# Refining a helical minibinder against a DUF4817 protein

The starting design was a helical minibinder of 65 residues, modelled with its second and third helices lying against a DUF4817 domain-containing protein from Araneoidea.

Target sequence: MANYTNAELADMLLAYGAADCSGPSAQRLYAERYPVRRTPSHNFFSRLHRRLAETGSFQRSAMNRERSPRTLDIERESATSGTGV

Starting design: MSLIKKIIKRIYRVLGEERATLIIRYAYRAAKRGGFKKFARLLRKAIKALAETYPELKEVLEEMQ

On binder helix 2, L22 and I23 rested against target L14, while Y26 reached across several target residues and hydrogen-bonded to H49. Binder E18 and R29 formed salt bridges with target R33 and D20, respectively. On helix 3, L42 and K45 met the target around A53, and binder A49, L50 and T53 covered a patch that included target A10 and F58.

Every structure described here, and every gain, loss or lack of change in binding, was computed rather than measured. Each candidate added one mutation to the working design, the best sequence up to that point, and was compared with it.

## 1. T53V

Binder T53, on helix 3, hydrogen-bonded to the backbone of target N6 and touched A7 and A10. Its replacement with valine was predicted to be beneficial, and V53 entered the working design. Valine gave up the hydrogen bond but lay against all three residues. Exchanging a hydroxyl for a methyl group probably suited the nonpolar surface of the two alanines.

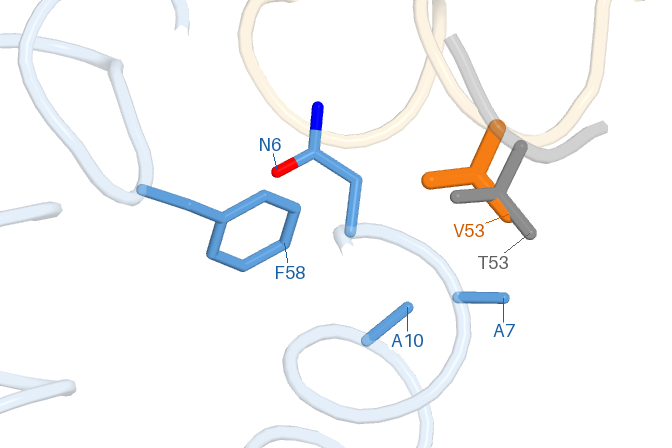
T53V beside target N6, A7, A10 and F58, with the old side chain in gray, the new one in orange and target residues in blue. Throughout, dashed lines are the polar contacts of just the one model drawn; the description keeps to bonds found in a majority of the models.

## 2. R19K

R19, on binder helix 2, had no persistent contact with the target. With lysine in its place, computed binding stayed about level, and the working design kept arginine. Lysine found no lasting partner either, so exchanging one positive side chain for another probably mattered little.

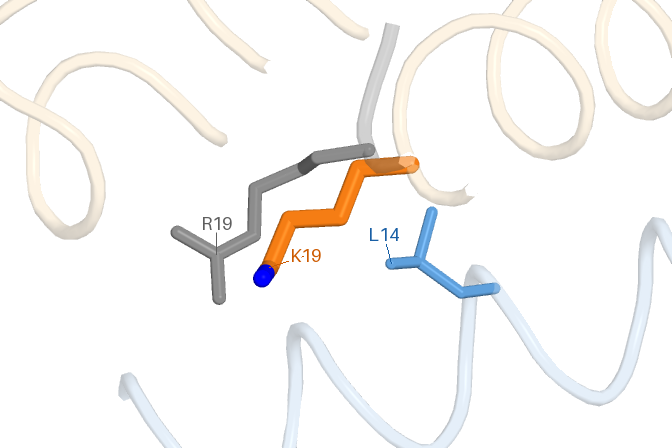
R19K, shown with target L14.

## 3. L42F

Binder L42 sat on helix 3 against target A53. The phenylalanine candidate was expected to be a weaker binder and was set aside. Its ring reached target H49 as well as A53, but the added contact brought no advantage. A rigid aromatic group may have fitted this space less comfortably than leucine.

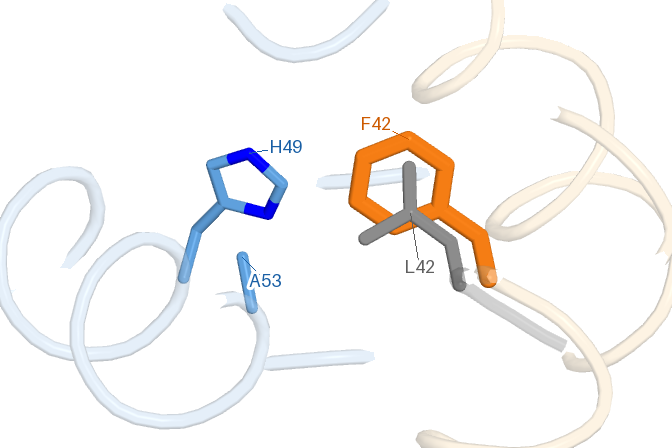
L42F beside target H49 and A53.

## 4. A46L

A46, on binder helix 3, only grazed target L52. Computed binding went down when it became leucine, so alanine stayed. The larger side chain settled against L52, but binder A49 lost contact with target L52 and S57, and binder V53 with target A10. The extra bulk may have shifted the helix, gaining one contact at its neighbours' expense.

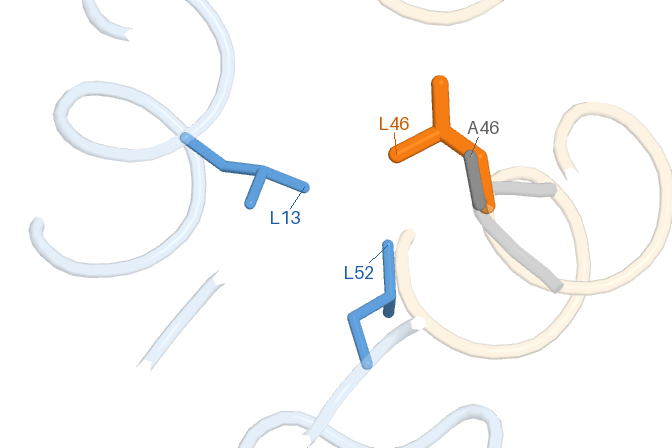
A46L with target L13 and L52.

## 5. A30R

Binder A30, on helix 2, lay just within reach of target C21 and H49. Arginine here was expected to make a stronger binder and was carried forward. R30 lay along target Y16, C21 and H49 and hydrogen-bonded to Y16 and H49. Its length and polar tip probably let it cross a gap and engage groups that alanine could not.

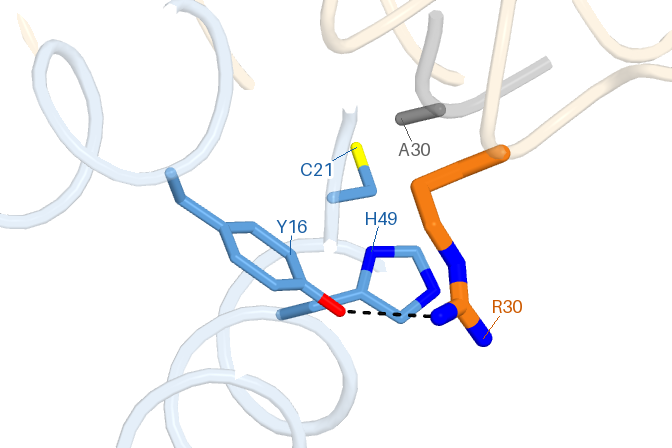
A30R among target Y16, C21 and H49.

## 6. Y26Q

Y26, on binder helix 2, touched target L13, Y16, H49 and L52 and hydrogen-bonded to H49. Glutamine was predicted to be strongly deleterious, and tyrosine was retained. The candidate could not be placed reliably on the target, leaving its contacts unknown. Glutamine can form hydrogen bonds, but it probably lacked the reach and broad ring surface needed here.

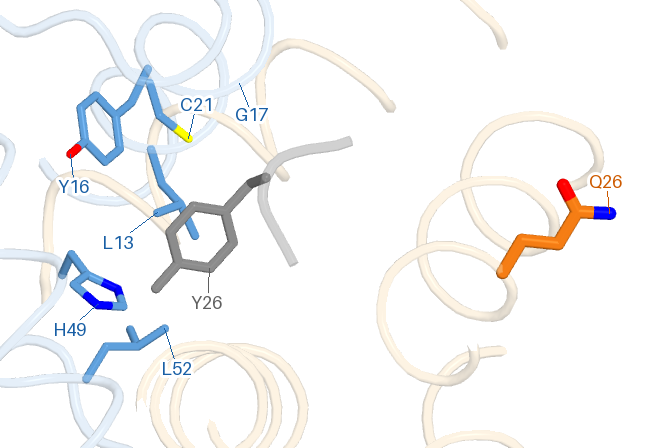
Y26Q laid onto the earlier design's pose, with target L13, Y16, H49 and L52.

## 7. R25L

In the working design, R25 on helix 2 made only glancing contact with target G17 and D20. Leucine sent computed binding sharply down and was not kept. It still brushed G17, while binder L42 lost target H49 and binder L50 lost target L13. Arginine's positive charge may have been useful near the acidic D20 even without close contact.

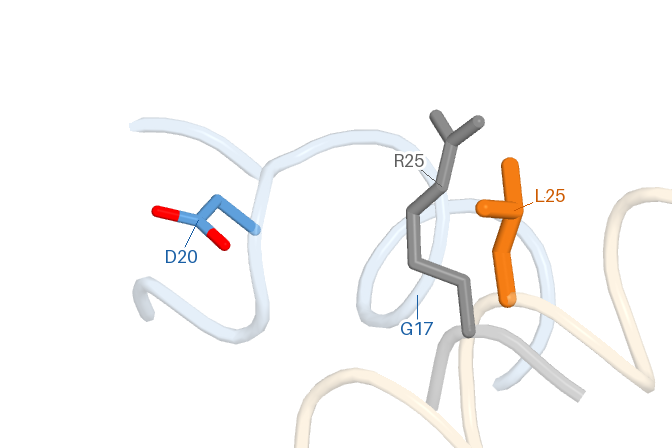
R25L near target G17 and D20.

## 8. I23P

Binder I23 rested against target L14 from within helix 2. The proline candidate was expected to be a much weaker binder and was discarded. No dependable bound arrangement emerged. Proline lacks the backbone amide hydrogen that a helix uses for bonding, so it probably distorted the segment carrying binder Y26 and R30.

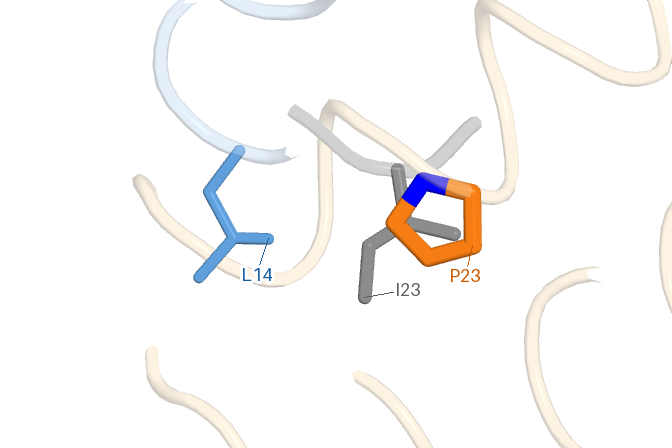
I23P beside target L14.

## 9. R25F

This mutation put phenylalanine in place of binder R25, at the fringe of target G17 and D20. It was predicted to be highly deleterious, and arginine remained. F25 made no lasting target contact, and binder A49, L50 and V53 each lost a hydrophobic partner. Together with the leucine result, this suggested a need for charge or polarity at position 25.

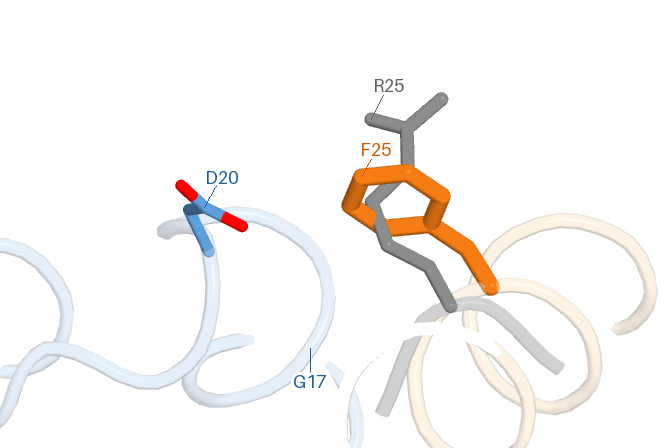
R25F near target G17 and D20.

## 10. A27V

A27, on binder helix 2, had no regular partner on the target. Computed binding went up with valine, which joined the working design. V27 also stayed clear of the target, so the contacts did not explain the gain. Better packing within the binder was one possibility.

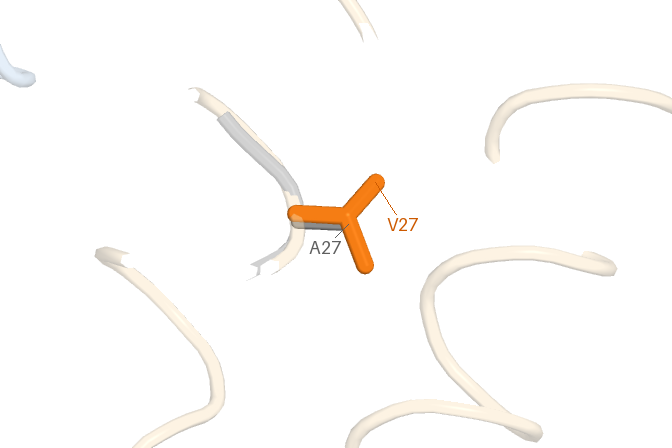
A27V, with no target residue close enough to be drawn.

## 11. L22I

Binder L22, on helix 2, lay against target L14 and A18. Its isomer isoleucine was predicted to be deleterious and was not adopted. I22 kept both partners and added target G17, which binder R25 ceased to touch. Isoleucine branches next to the backbone, and that shape may have crowded the closely opposed helices.

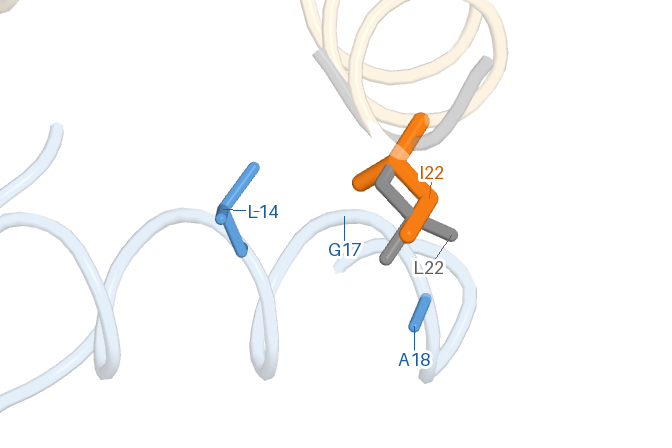
L22I with target L14, G17 and A18.

## 12. L22A

The same binder leucine, resting on target L14 and A18, was next shortened to alanine. The mutation was predicted to be neutral, and the working design kept L22. Alanine still touched both target residues. A large side chain therefore seemed unnecessary here, consistent with isoleucine having been penalised for its shape.

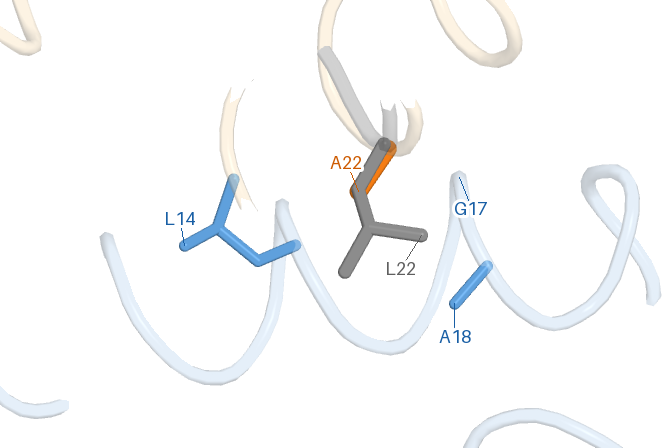
L22A with target L14, G17 and A18.

## 13. A49N

Binder A49, on helix 3, nestled against target L52, S57 and F58, and its backbone hydrogen-bonded to that of target G56. With asparagine, computed binding went down steeply, so alanine was kept. The modelling gave no trustworthy placement for this candidate. Such a close approach to the target loop probably left little room for a larger, polar group.

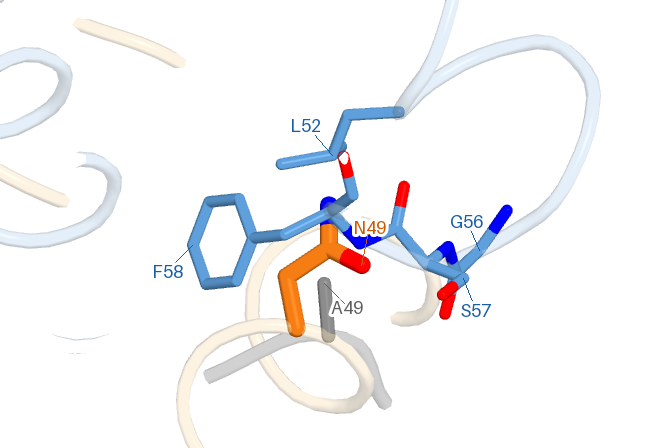
A49N laid onto the earlier design's pose, with target L52, G56, S57 and F58.

## 14. A49S

Serine added a hydroxyl to binder A49, where it met target L52 and the loop from G56 to F58. This candidate was expected to be a far weaker binder and was dropped. Its position on the target was also uncertain. Since serine is small, size alone seemed an incomplete explanation: both replacements may have paid for burying a polar group against target L52 and F58.

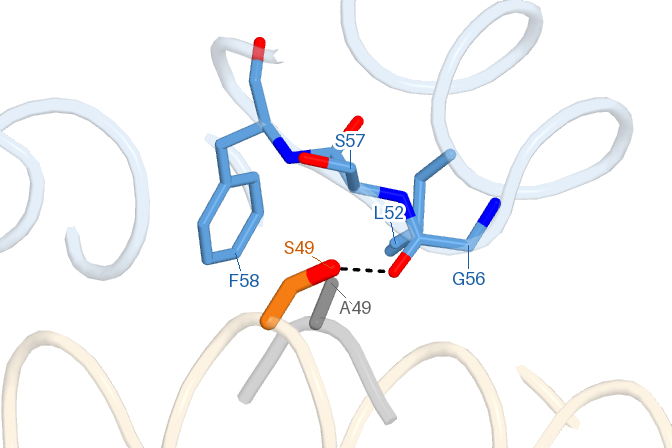
A49S with target L52, G56, S57 and F58.

## 15. Y26F

Binder Y26 now touched target L13, Y16 and H49, still with a hydrogen bond to H49. Phenylalanine, which kept the ring and removed the hydroxyl, was predicted to be severely deleterious and was rejected. No reliable complex was obtained. The ring alone appeared insufficient, pointing to an important role for the hydroxyl and its bond to H49.

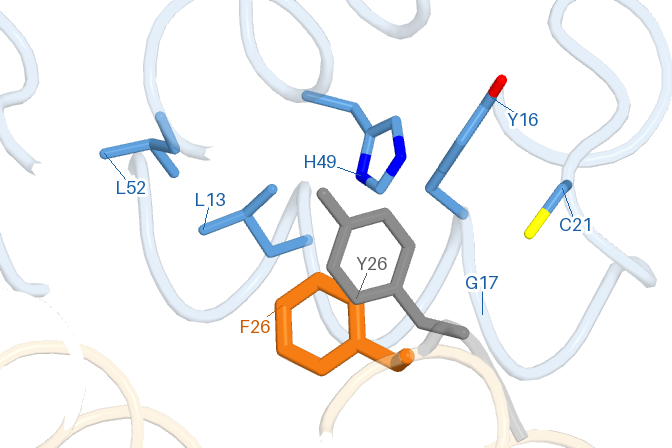
Y26F among target L13, Y16, H49 and L52.

## 16. Y26Q

Glutamine replaced binder Y26, the partner of target L13, Y16 and H49, this time in a design containing V27. Computed binding again went far down, and tyrosine stayed. The bound arrangement remained unresolved. Taken together, the mutations here suggested that the site needed an aromatic ring and a hydrogen-bonding tip in the same side chain.

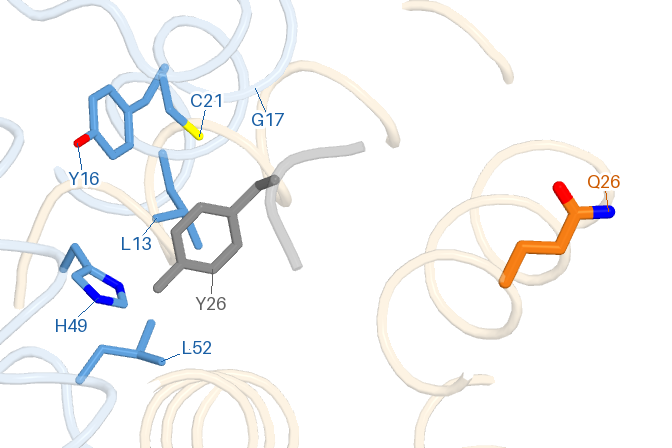
Y26Q superimposed on the earlier design's pose, with target L13, Y16, H49 and L52.

## 17. R19K

By this stage, binder R19 had come to rest against target L14. Lysine was predicted to be neutral, leaving the working design unchanged. K19 preserved the contact, probably because either residue could lay the hydrocarbon part of its side chain against the leucine.

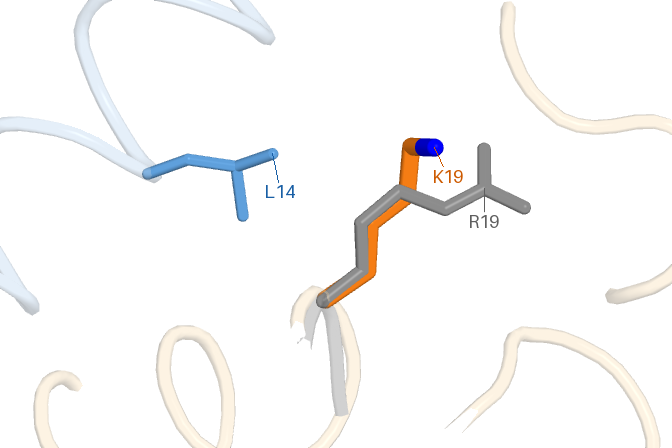
R19K beside target L14, with the old binder laid onto the new pose.

## The final design and what the target favors

The best design combined T53V, A30R and A27V. Its interface was modelled with confidence, and it was expected to be a much stronger binder than the starting design.

Final design: MSLIKKIIKRIYRVLGEERATLIIRYVYRRAKRGGFKKFARLLRKAIKALAEVYPELKEVLEEMQ

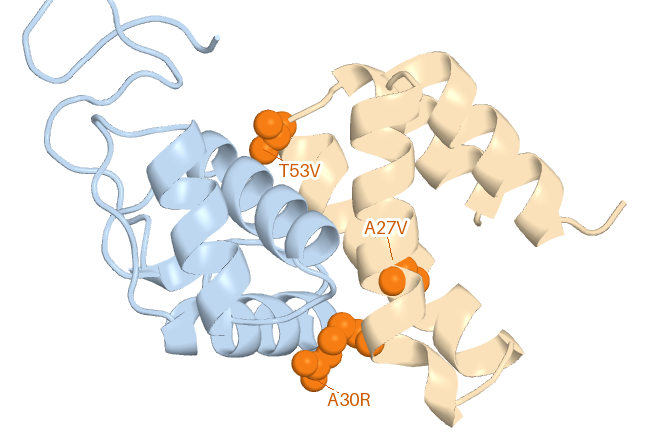
The whole final complex, with the target in pale blue, the binder in pale orange and side chains that differ from the start as orange spheres.

On binder helix 2, the predictions favored tyrosine at position 26 and arginine at 30, both lying against target Y16 and hydrogen-bonding to target H49. They also favored arginine over hydrophobic residues at 25, and valine over alanine at 27, although neither position made extensive target contact. Binder I23 against target L14 and the salt bridge from binder R29 to target D20 were present in the final interface, though R29 was never varied. Position 19 accepted lysine and position 22 accepted alanine.

On helix 3, the predictions favored nonpolar side chains of closely matched size: leucine at 42, alanine at 46 and 49, and valine at 53. Binder L50, also never varied, extended this surface across target A10, L13 and F58.

The changes to avoid, by these estimates, were removing either the ring or the hydroxyl of binder Y26, placing a polar group at 49 or a hydrophobic one at 25, and putting proline into helix 2. Added bulk at 42 or 46 and isoleucine at 22 carried smaller but clear predicted costs. Each of those three gained a contact of its own, suggesting that this target rewarded a good fit more than extra contact.